Interviewer: Which surface of the bacterial large ribosomal subunit protein bL21 does this nanobody cover?

The target is: MYAVIKTGGKQYRVRQGQTLRIESLNLNEGDNVEFDQVLMVGEGESVTLGTPVVEGAKVAATVLGNGRGKKVTIIKFRRRKNKSRSKQGHRQNYTEVEITGISA

The starting nanobody is: QVQLVESGGGMVQPGGSLRLSCAASGFTSEPLGMSWVRRAPGKGPEWVSTIFWDDGTINYADSVKGRFTISRDNAKNTLYLQMNSLKPEDTALYYCAALFYDEDRVHWGQGTQVTVSS

In silico complex, binder last:
């Protein structure tokens, strides 16, 4: 069984037992979280698409921790001298979760 | 704003073939996935097939496996459904549905009618 969820401005295709990094949720390791913005649920050959969301569907997860990714350096083809002098590396804050259940 | 426009429906005899198209426009991010869903007279919606953009995974309903082929053309932002060996049971209004990364809902087209009759 898999689902597509919307959280932190992004969509993720998830399966039970999967570990993934998502946009930070300001939660602590061991916390339980439930995603209720579910756009699609699939089980084998049976698929439900939202109209516009799948009502009553939920995805449960446990927070494994939070972190920051590596800095991202943006290289532009145009000259960006002033922008380059003022740019900072951006680390993407993330929350790592384990999907514990998908219910429709 | 996202727009999905289906085309290619029509009337065909049993055993015939049709190719449906769904042209997508107005999106600001690439699709996560797109699907075909059909609604037969007097019945609820029935999922037909999905293709995901991230890994190319394709799934079919048992009722259409071996007869229908989903595909896409990224240059034209178009989803296709090749329907072969059509049966009267395939008569339905066929909808295109799409998931876009920056949208908060599933987007639906208006549907294209497929009629399989002698």
């Amino acid at each position: 069984m898999y689902a597509v969820i919307k959280t932190g401005g992004k969509q993720y295709r998830v399966r039970q037992g999967q570990t993934l990094r998502i946009e930070s949720l300001n939660l602590n390791e061991g916390d339980n979280v439930e995603f209720d913005q579910v756009l699609m649920v699939g089980e084998g050959e049976s698929v439900t698409l939202g109209t516009p969301v799948v009502e009553g569907a939920k995805v449960a997860a446990t927070v494994l921790g939070n972190g920051r990714g590596k800095k991202v350096t943006i290289i532009k083809f145009r000259r960006r001298k002033n922008k380059s002098r003022s740019k900072q590396g951006h680390r993407q804050n993330y929350t790592e979760v384990e999907i514990t259940g998908i219910s429709a | 704003q996202v727009q999905l426009v289906e085309s290619g429906g029509g009337m065909v005899q049993p055993g015939g073939s049709l190719r449906l198209s769904c042209a997508a426009s107005g999106f600001t991010s690439e699709p996560l996935g797109m699907s075909w869903v059909r609604r037969a007279p007097g019945k609820g919606p029935e999922w037909v097939s999905t293709i995901f953009w991230d890994d190319g995974t394709i799934n079919y309903a048992d009722s259409v496996k071996g007869r229908f082929t989903i595909s896409r053309d990224n240059a034209k932002n178009t989803l296709y459904l090749q329907m072969n060996s059509l049966k009267p049971e395939d008569t339905a209004l066929y909808y295109c549905a799409a998931l876009f990364y920056d949208e908060d809902r599933v987007h639906w087209g208006q549907g294209t009618q497929v009629t399989v009759s002698s």

Designer: It covers a patch of strands and adjoining loops, where hydrophobic target residues such as Val4, Leu39, Met40 and Leu49 lie alongside charged ones such as Lys6, Arg13 and Glu45. Numbering runs sequentially along each chain, without an antibody scheme. The structures and binding effects may be plausible, but all are computed and none is measured.

Interviewer: What does D104M do?

Designer: The binder's Asp104, in CDR3, only grazes target Lys6 and Leu39. With methionine there, the design ranks worse. Met104 packs against target Lys6 and Gly9, but binder Val106 loses its backbone hydrogen bond to target Pro52. The new packing may not make up for that shift in the loop, and the starting design stays.

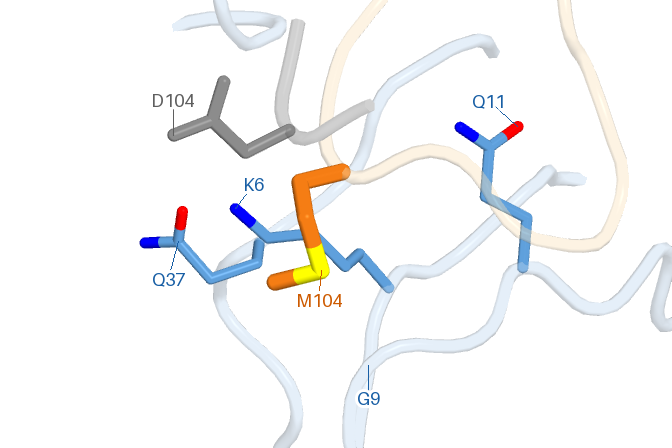
D104M, with the old side chain in gray, the new one in orange, and target Lys6, Gly9, Gln11 and Gln37 in blue. Here and below, any dashes link polar atoms that lie close in one sampled model; only those that persist from model to model count as bonds in the text.

Interviewer: And S35D, in CDR1?

Designer: Binder Ser35 makes light contact with target Met40 and Leu49. Aspartate is strongly disfavored by the calculation, which yields no reliable bound structure. A likely reason is the cost of taking a charge out of water and putting it beside hydrophobic side chains.

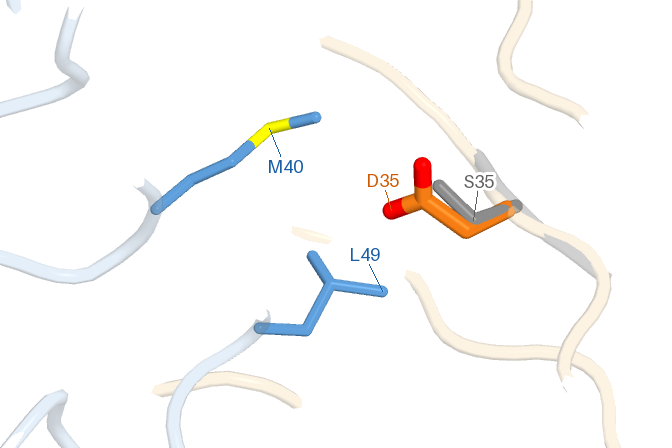
S35D overlaid on the earlier pose, with target Met40 and Leu49.

Interviewer: How does L32I fare?

Designer: Binder Leu32 rests against target Val4. The isoleucine design ranks far worse and cannot be placed on the target with confidence. The two residues have the same size and similar hydrophobicity, so I suspect shape: isoleucine branches right next to the backbone.

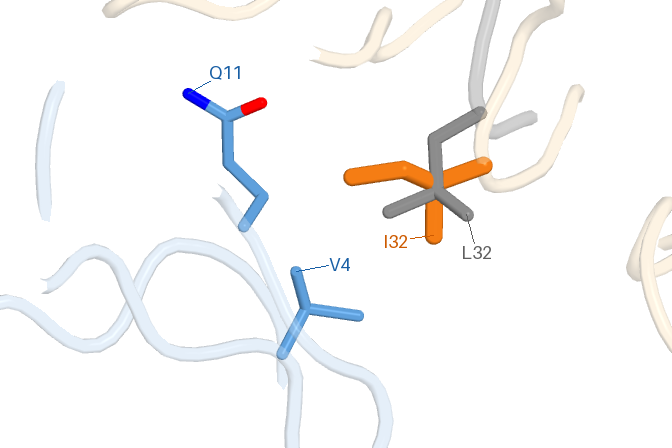
L32I beside target Val4 and Gln11.

Interviewer: What about F52D, in CDR2?

Designer: The ring of binder Phe52 lies against target Tyr2, Arg13 and Met40. Predicted affinity is much lower with aspartate, and its contacts are uncertain. An acid could in principle pair with Arg13, but it probably cannot replace the ring's broad packing surface.

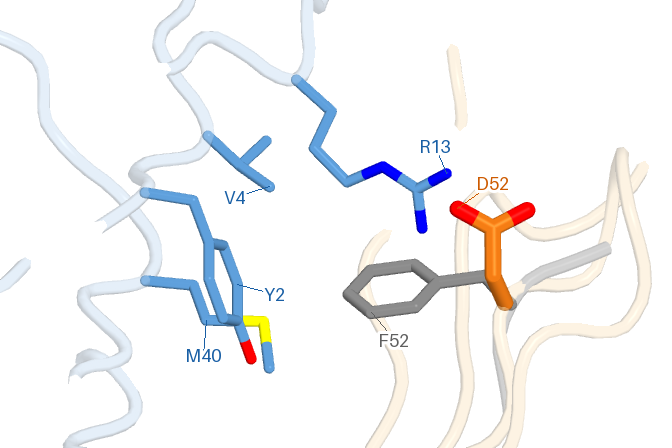
F52D overlaid on the earlier pose, with target Tyr2, Val4, Arg13 and Met40.

Interviewer: What happens with D54W?

Designer: Binder Asp54 forms a salt bridge with target Arg13. The mutation is predicted to be strongly deleterious, leaving no dependable pose. Tryptophan removes the charge and adds considerable bulk, and either might disturb the way CDR2 sits.

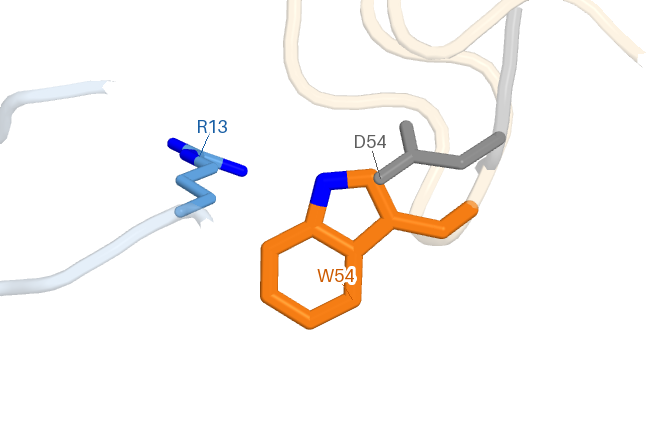
D54W beside target Arg13.

Interviewer: Back in CDR1, what does L32V give?

Designer: This again replaces the leucine touching target Val4. By the model, the design is far less likely to bind, and its placement is unresolved. Valine shares isoleucine's early branch, which supports the idea that this position needs leucine's shape and reach.

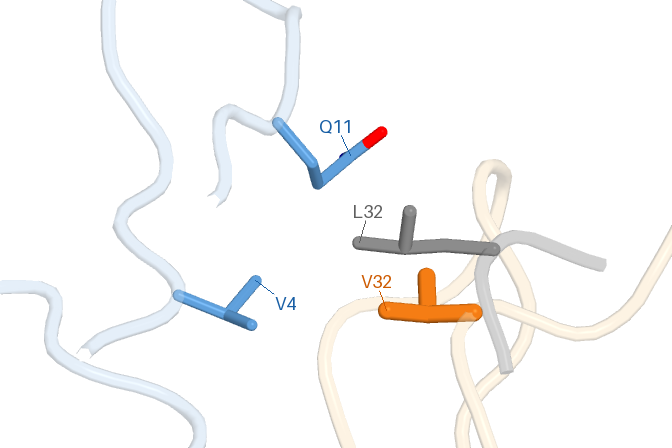
L32V beside target Val4 and Gln11.

Interviewer: How does the combination D104M+R105D+V106I do?

Designer: In the starting CDR3, Asp104 grazes target Lys6 and Leu39, and Arg105 leans on target Pro52. Val106 contacts target Leu39 and Gly50 and shares a backbone hydrogen bond with Pro52. The combination ranks better and becomes the best design so far.

Met104 now touches target Gly9, while Asp105 forms a salt bridge with target Lys6 and a backbone hydrogen bond to Gln11. Ile106 reaches target Leu49 as well as Leu39 and Gly50, though the Pro52 bond is gone. Elsewhere, binder Asp62 no longer sits near the like charge of target Glu45. Better charge pairing and fuller packing may both help, but this design alone cannot divide the credit.

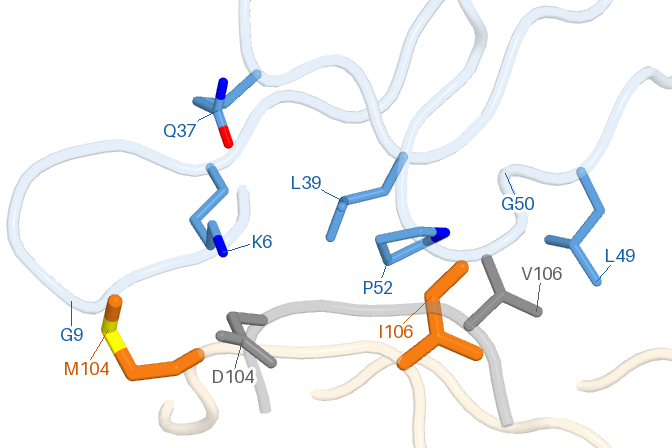
V106I and D104M with target Lys6, Gly9, Gln37, Leu39, Leu49, Gly50 and Pro52.

Interviewer: What if I106V then restores the valine?

Designer: Binder Ile106 sits against target Leu39, Leu49 and Gly50. The reversal ranks far worse, with no trustworthy pose. That isolates isoleucine as important alongside Met104 and Asp105, although valine is tolerated in the starting loop. Its extra carbon plausibly anchors the altered loop on this hydrophobic patch.

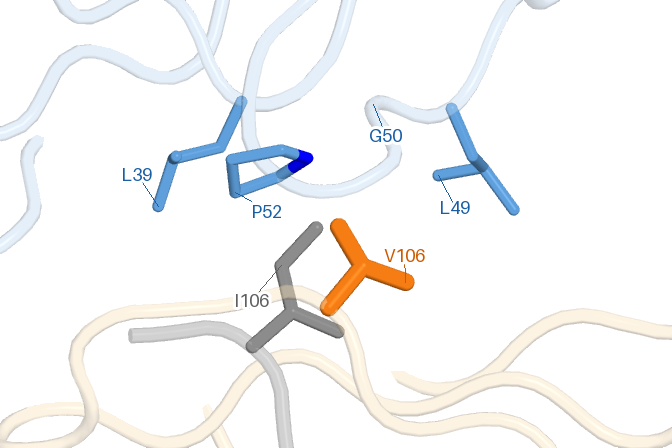
I106V with target Leu39, Leu49, Gly50 and Pro52.

Interviewer: What is the effect of D55N?

Designer: Binder Asp55 also forms a salt bridge with target Arg13. Asparagine gives much lower predicted affinity and an uncertain binding arrangement. Since it keeps roughly the same size, the missing negative charge is the likeliest cause.

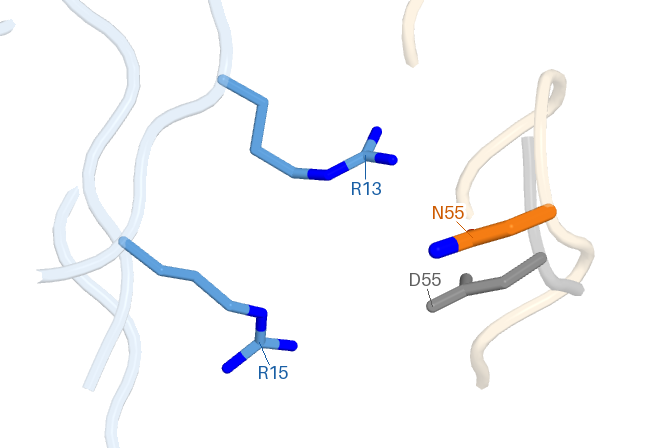
D55N with target Arg13 and Arg15.

Interviewer: And F100Y+Y101F+D105K?

Designer: All three original binder residues make hydrogen bonds through their backbones to target Gln11. Tyr101 also lies against target Lys10 and Tyr12, and Asp105 pairs with target Lys6. The calculation strongly disfavors this set and gives no reliable contacts. Lys105 could repel Lys6, but the hydroxyl groups added to one ring and taken from the other may matter too.

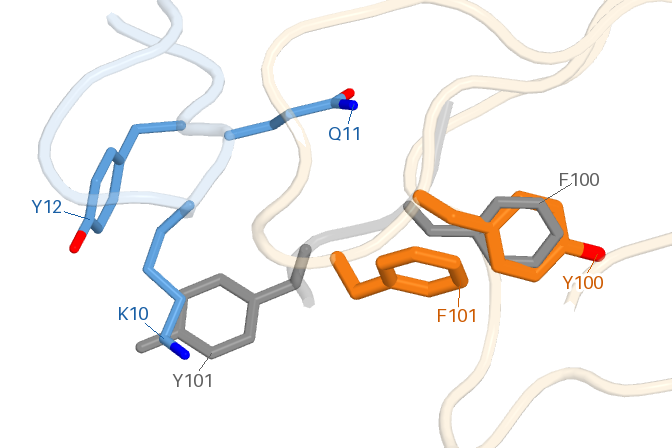
Y101F and F100Y overlaid on the earlier pose, with target Lys10, Gln11 and Tyr12.

Interviewer: How does S35E compare with the best design so far?

Designer: Binder Ser35 still just brushes target Met40 and Leu49. Glutamate ranks far worse, and the model settles on no clear complex. Both acids behave alike despite their different lengths, suggesting that this spot resists negative charge, added bulk or both.

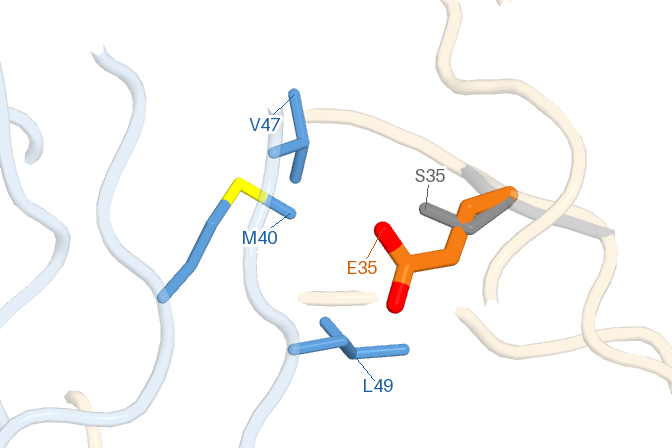
S35E overlaid on the earlier pose, with target Met40, Val47 and Leu49.

Interviewer: What comes of F52G+D54F+T57A?

Designer: All three binder positions meet target Arg13: Phe52 by packing, Asp54 by a salt bridge and Thr57 only faintly. Phe52 also covers target Tyr2 and Met40. This design is much less likely to bind, by the model, and has no convincing pose. It probably strips away too much of CDR2's contact surface, though no single mutation can be blamed.

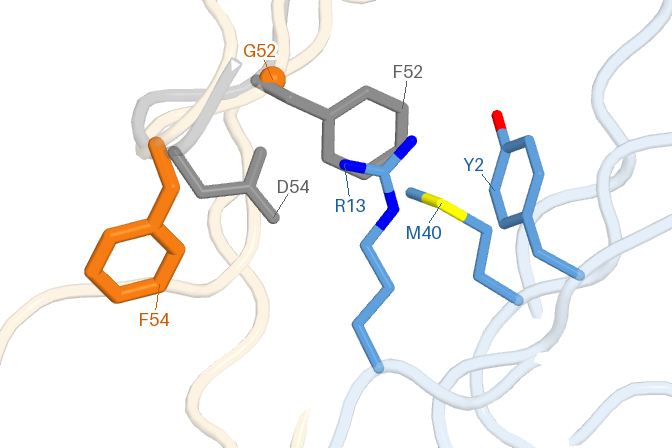
F52G and D54F overlaid on the earlier pose, with target Tyr2, Arg13 and Met40.

Interviewer: What does L99I do in CDR3?

Designer: Binder Leu99 nestles against target Val4, Leu39 and Met40. Predicted affinity is higher with isoleucine, so the mutation is carried forward. Ile99 touches the same residues, and the differences appear around it. Binder Leu32, Trp47 and Met104 gain contacts with target Tyr12, Ser46 and Lys10 respectively, while binder Trp108 loses its packing against target Leu49 and Thr51. The different branching may seat the nanobody a little differently.

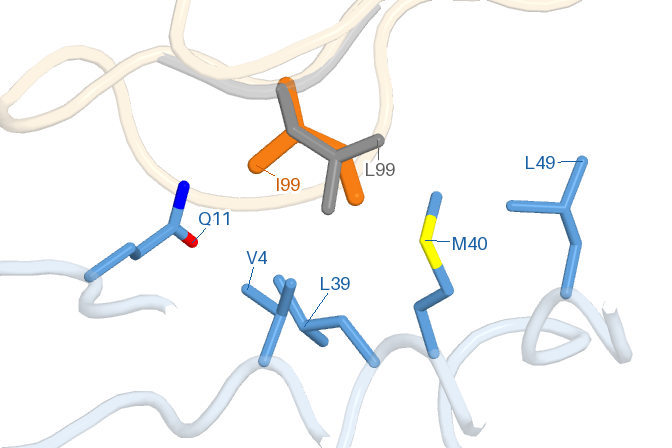
L99I with target Val4, Gln11, Leu39, Met40 and Leu49.

Interviewer: And D54E on that design?

Designer: Binder Asp54 is still paired with target Arg13. Glutamate is predicted to be strongly deleterious here, and no pose is secure enough to interpret. The charge is unchanged, so the longer side chain may fit poorly in this particular design, but that is tentative.

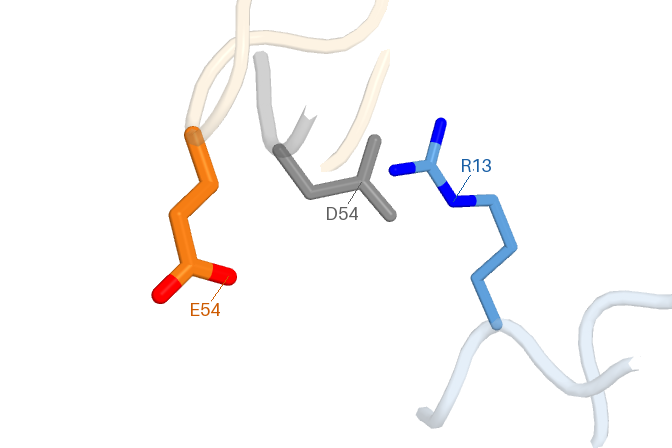
D54E beside target Arg13.

Interviewer: What about G33A?

Designer: Binder Gly33, in CDR1, has no consistent contact with the target. Alanine is predicted to be neutral, and glycine stays. The added methyl just reaches target Met40, while binder Asp55 loses a salt bridge to target Arg15. These effects may be small, or they may cancel.

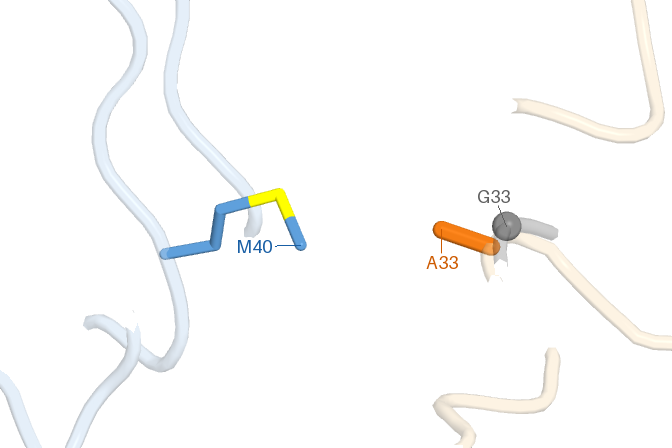
G33A beside target Met40.

Interviewer: How does T50L+D102L+E103G turn out?

Designer: Binder Thr50 lightly touches target Met40 and Val47, Asp102 skims target Gly9 and Lys10, and the backbone of Glu103 hydrogen-bonds to target Gln11. The design ranks far worse and lacks a well-defined pose. Possible causes include crowding at position 50, the loss of two acids near target lysines and a more flexible CDR3. They cannot be separated here.

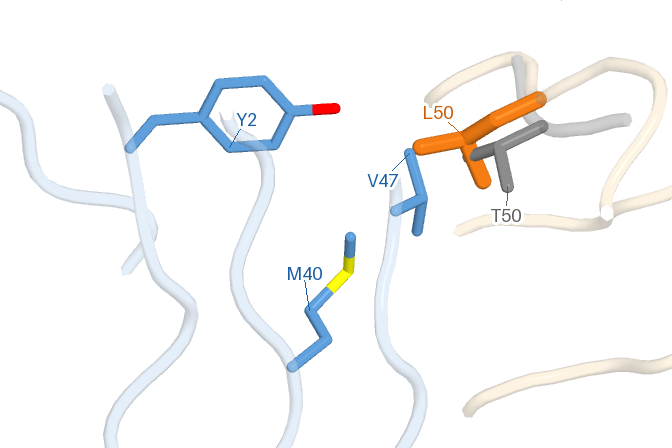
T50L with target Tyr2, Met40 and Val47.

Interviewer: What does P31I change?

Designer: Binder Pro31, in CDR1, makes no lasting contact with the target. Isoleucine is favored by the calculation and joins the best design so far. It makes no lasting contact either, so the contacts do not explain the gain. Removing proline's backbone constraint might help the loop around Leu32, but that is conjecture.

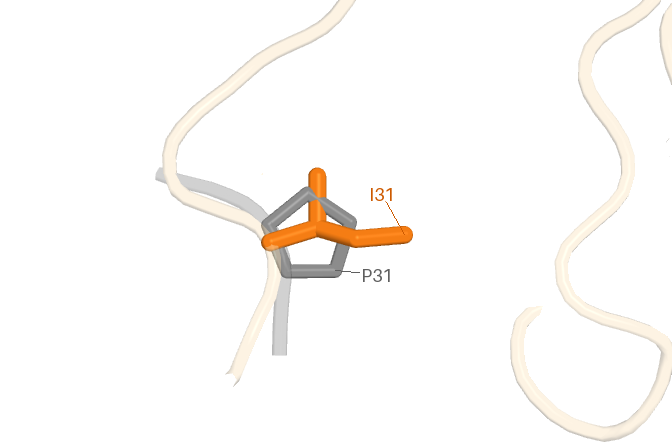
P31I, with no target residue close enough to be drawn.

Interviewer: With Ile31 present, what does D54E do?

Designer: Binder Asp54 again starts in a salt bridge with target Arg13. This time the design ranks about the same, and aspartate is kept. Glu54 only grazes Arg13, binder Thr50 gains packing against target Met40, and binder Asn59 loses its packing against target Glu45. So this salt bridge appears dispensable here. The same mutation has very different predicted effects in designs one residue apart, and the contacts do not show why.

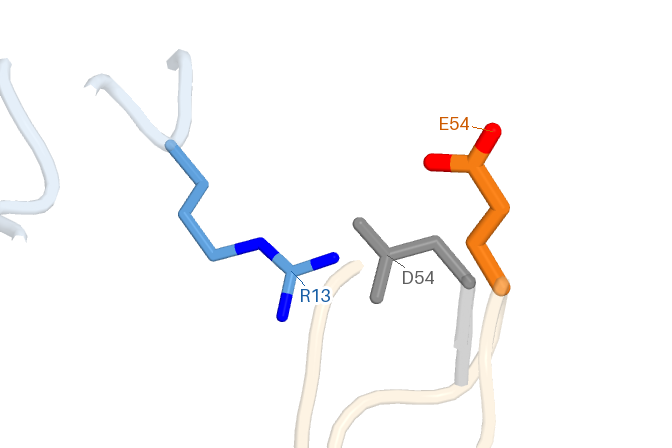
D54E and the target's Arg13.

Interviewer: Which design is best overall?

Designer: The one carrying P31I+L99I+D104M+R105D+V106I. It ranks far better than the start, and its interface is predicted with confidence.

Its sequence is: QVQLVESGGGMVQPGGSLRLSCAASGFTSEILGMSWVRRAPGKGPEWVSTIFWDDGTINYADSVKGRFTISRDNAKNTLYLQMNSLKPEDTALYYCAAIFYDEMDIHWGQGTQVTVSS

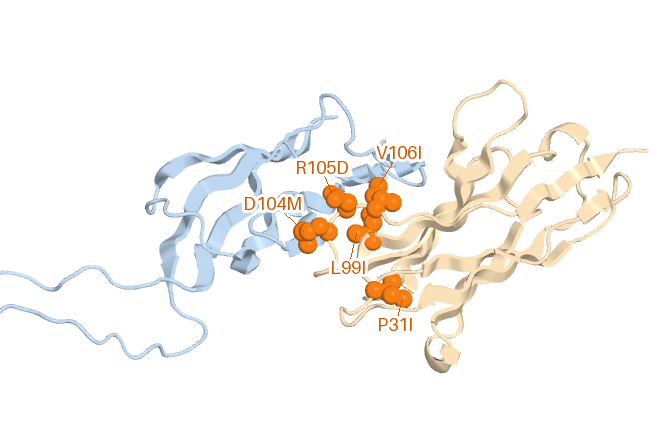
The whole final complex, with the target in pale blue, the binder in pale orange and side chains that differ from the start as orange spheres.

Interviewer: So what does this target want from a binder?

Designer: The predictions favor hydrophobic side chains of particular shapes over target Val4, Leu39, Met40 and Leu49. That means isoleucine at binder positions 99 and 106, but leucine at 32, so the same swap can help in one place and hurt in another. They also favor keeping the ring of Phe52 against target Tyr2, Arg13 and Met40.

Around that core, the favored design sets acids against the target's basic residues: Asp54 and Asp55 with Arg13, Asp102 with Lys10, and Asp105 with Lys6. The case for charge is clearest at Asp55, since positions 102 and 105 change only in combinations and the response at 54 depends on context. The CDR3 backbone holds target Gln11, and binder Lys65 pairs with target Glu45. Met104 is part of the favored loop but is disfavored alone, while Ile31 helps without steady target contact.

The predictions argue against acids at binder position 35, early branching at 32, losing the ring at 52, a bulky aromatic at 54, neutralizing Asp55, and shortening Ile106 once Met104 and Asp105 are in place.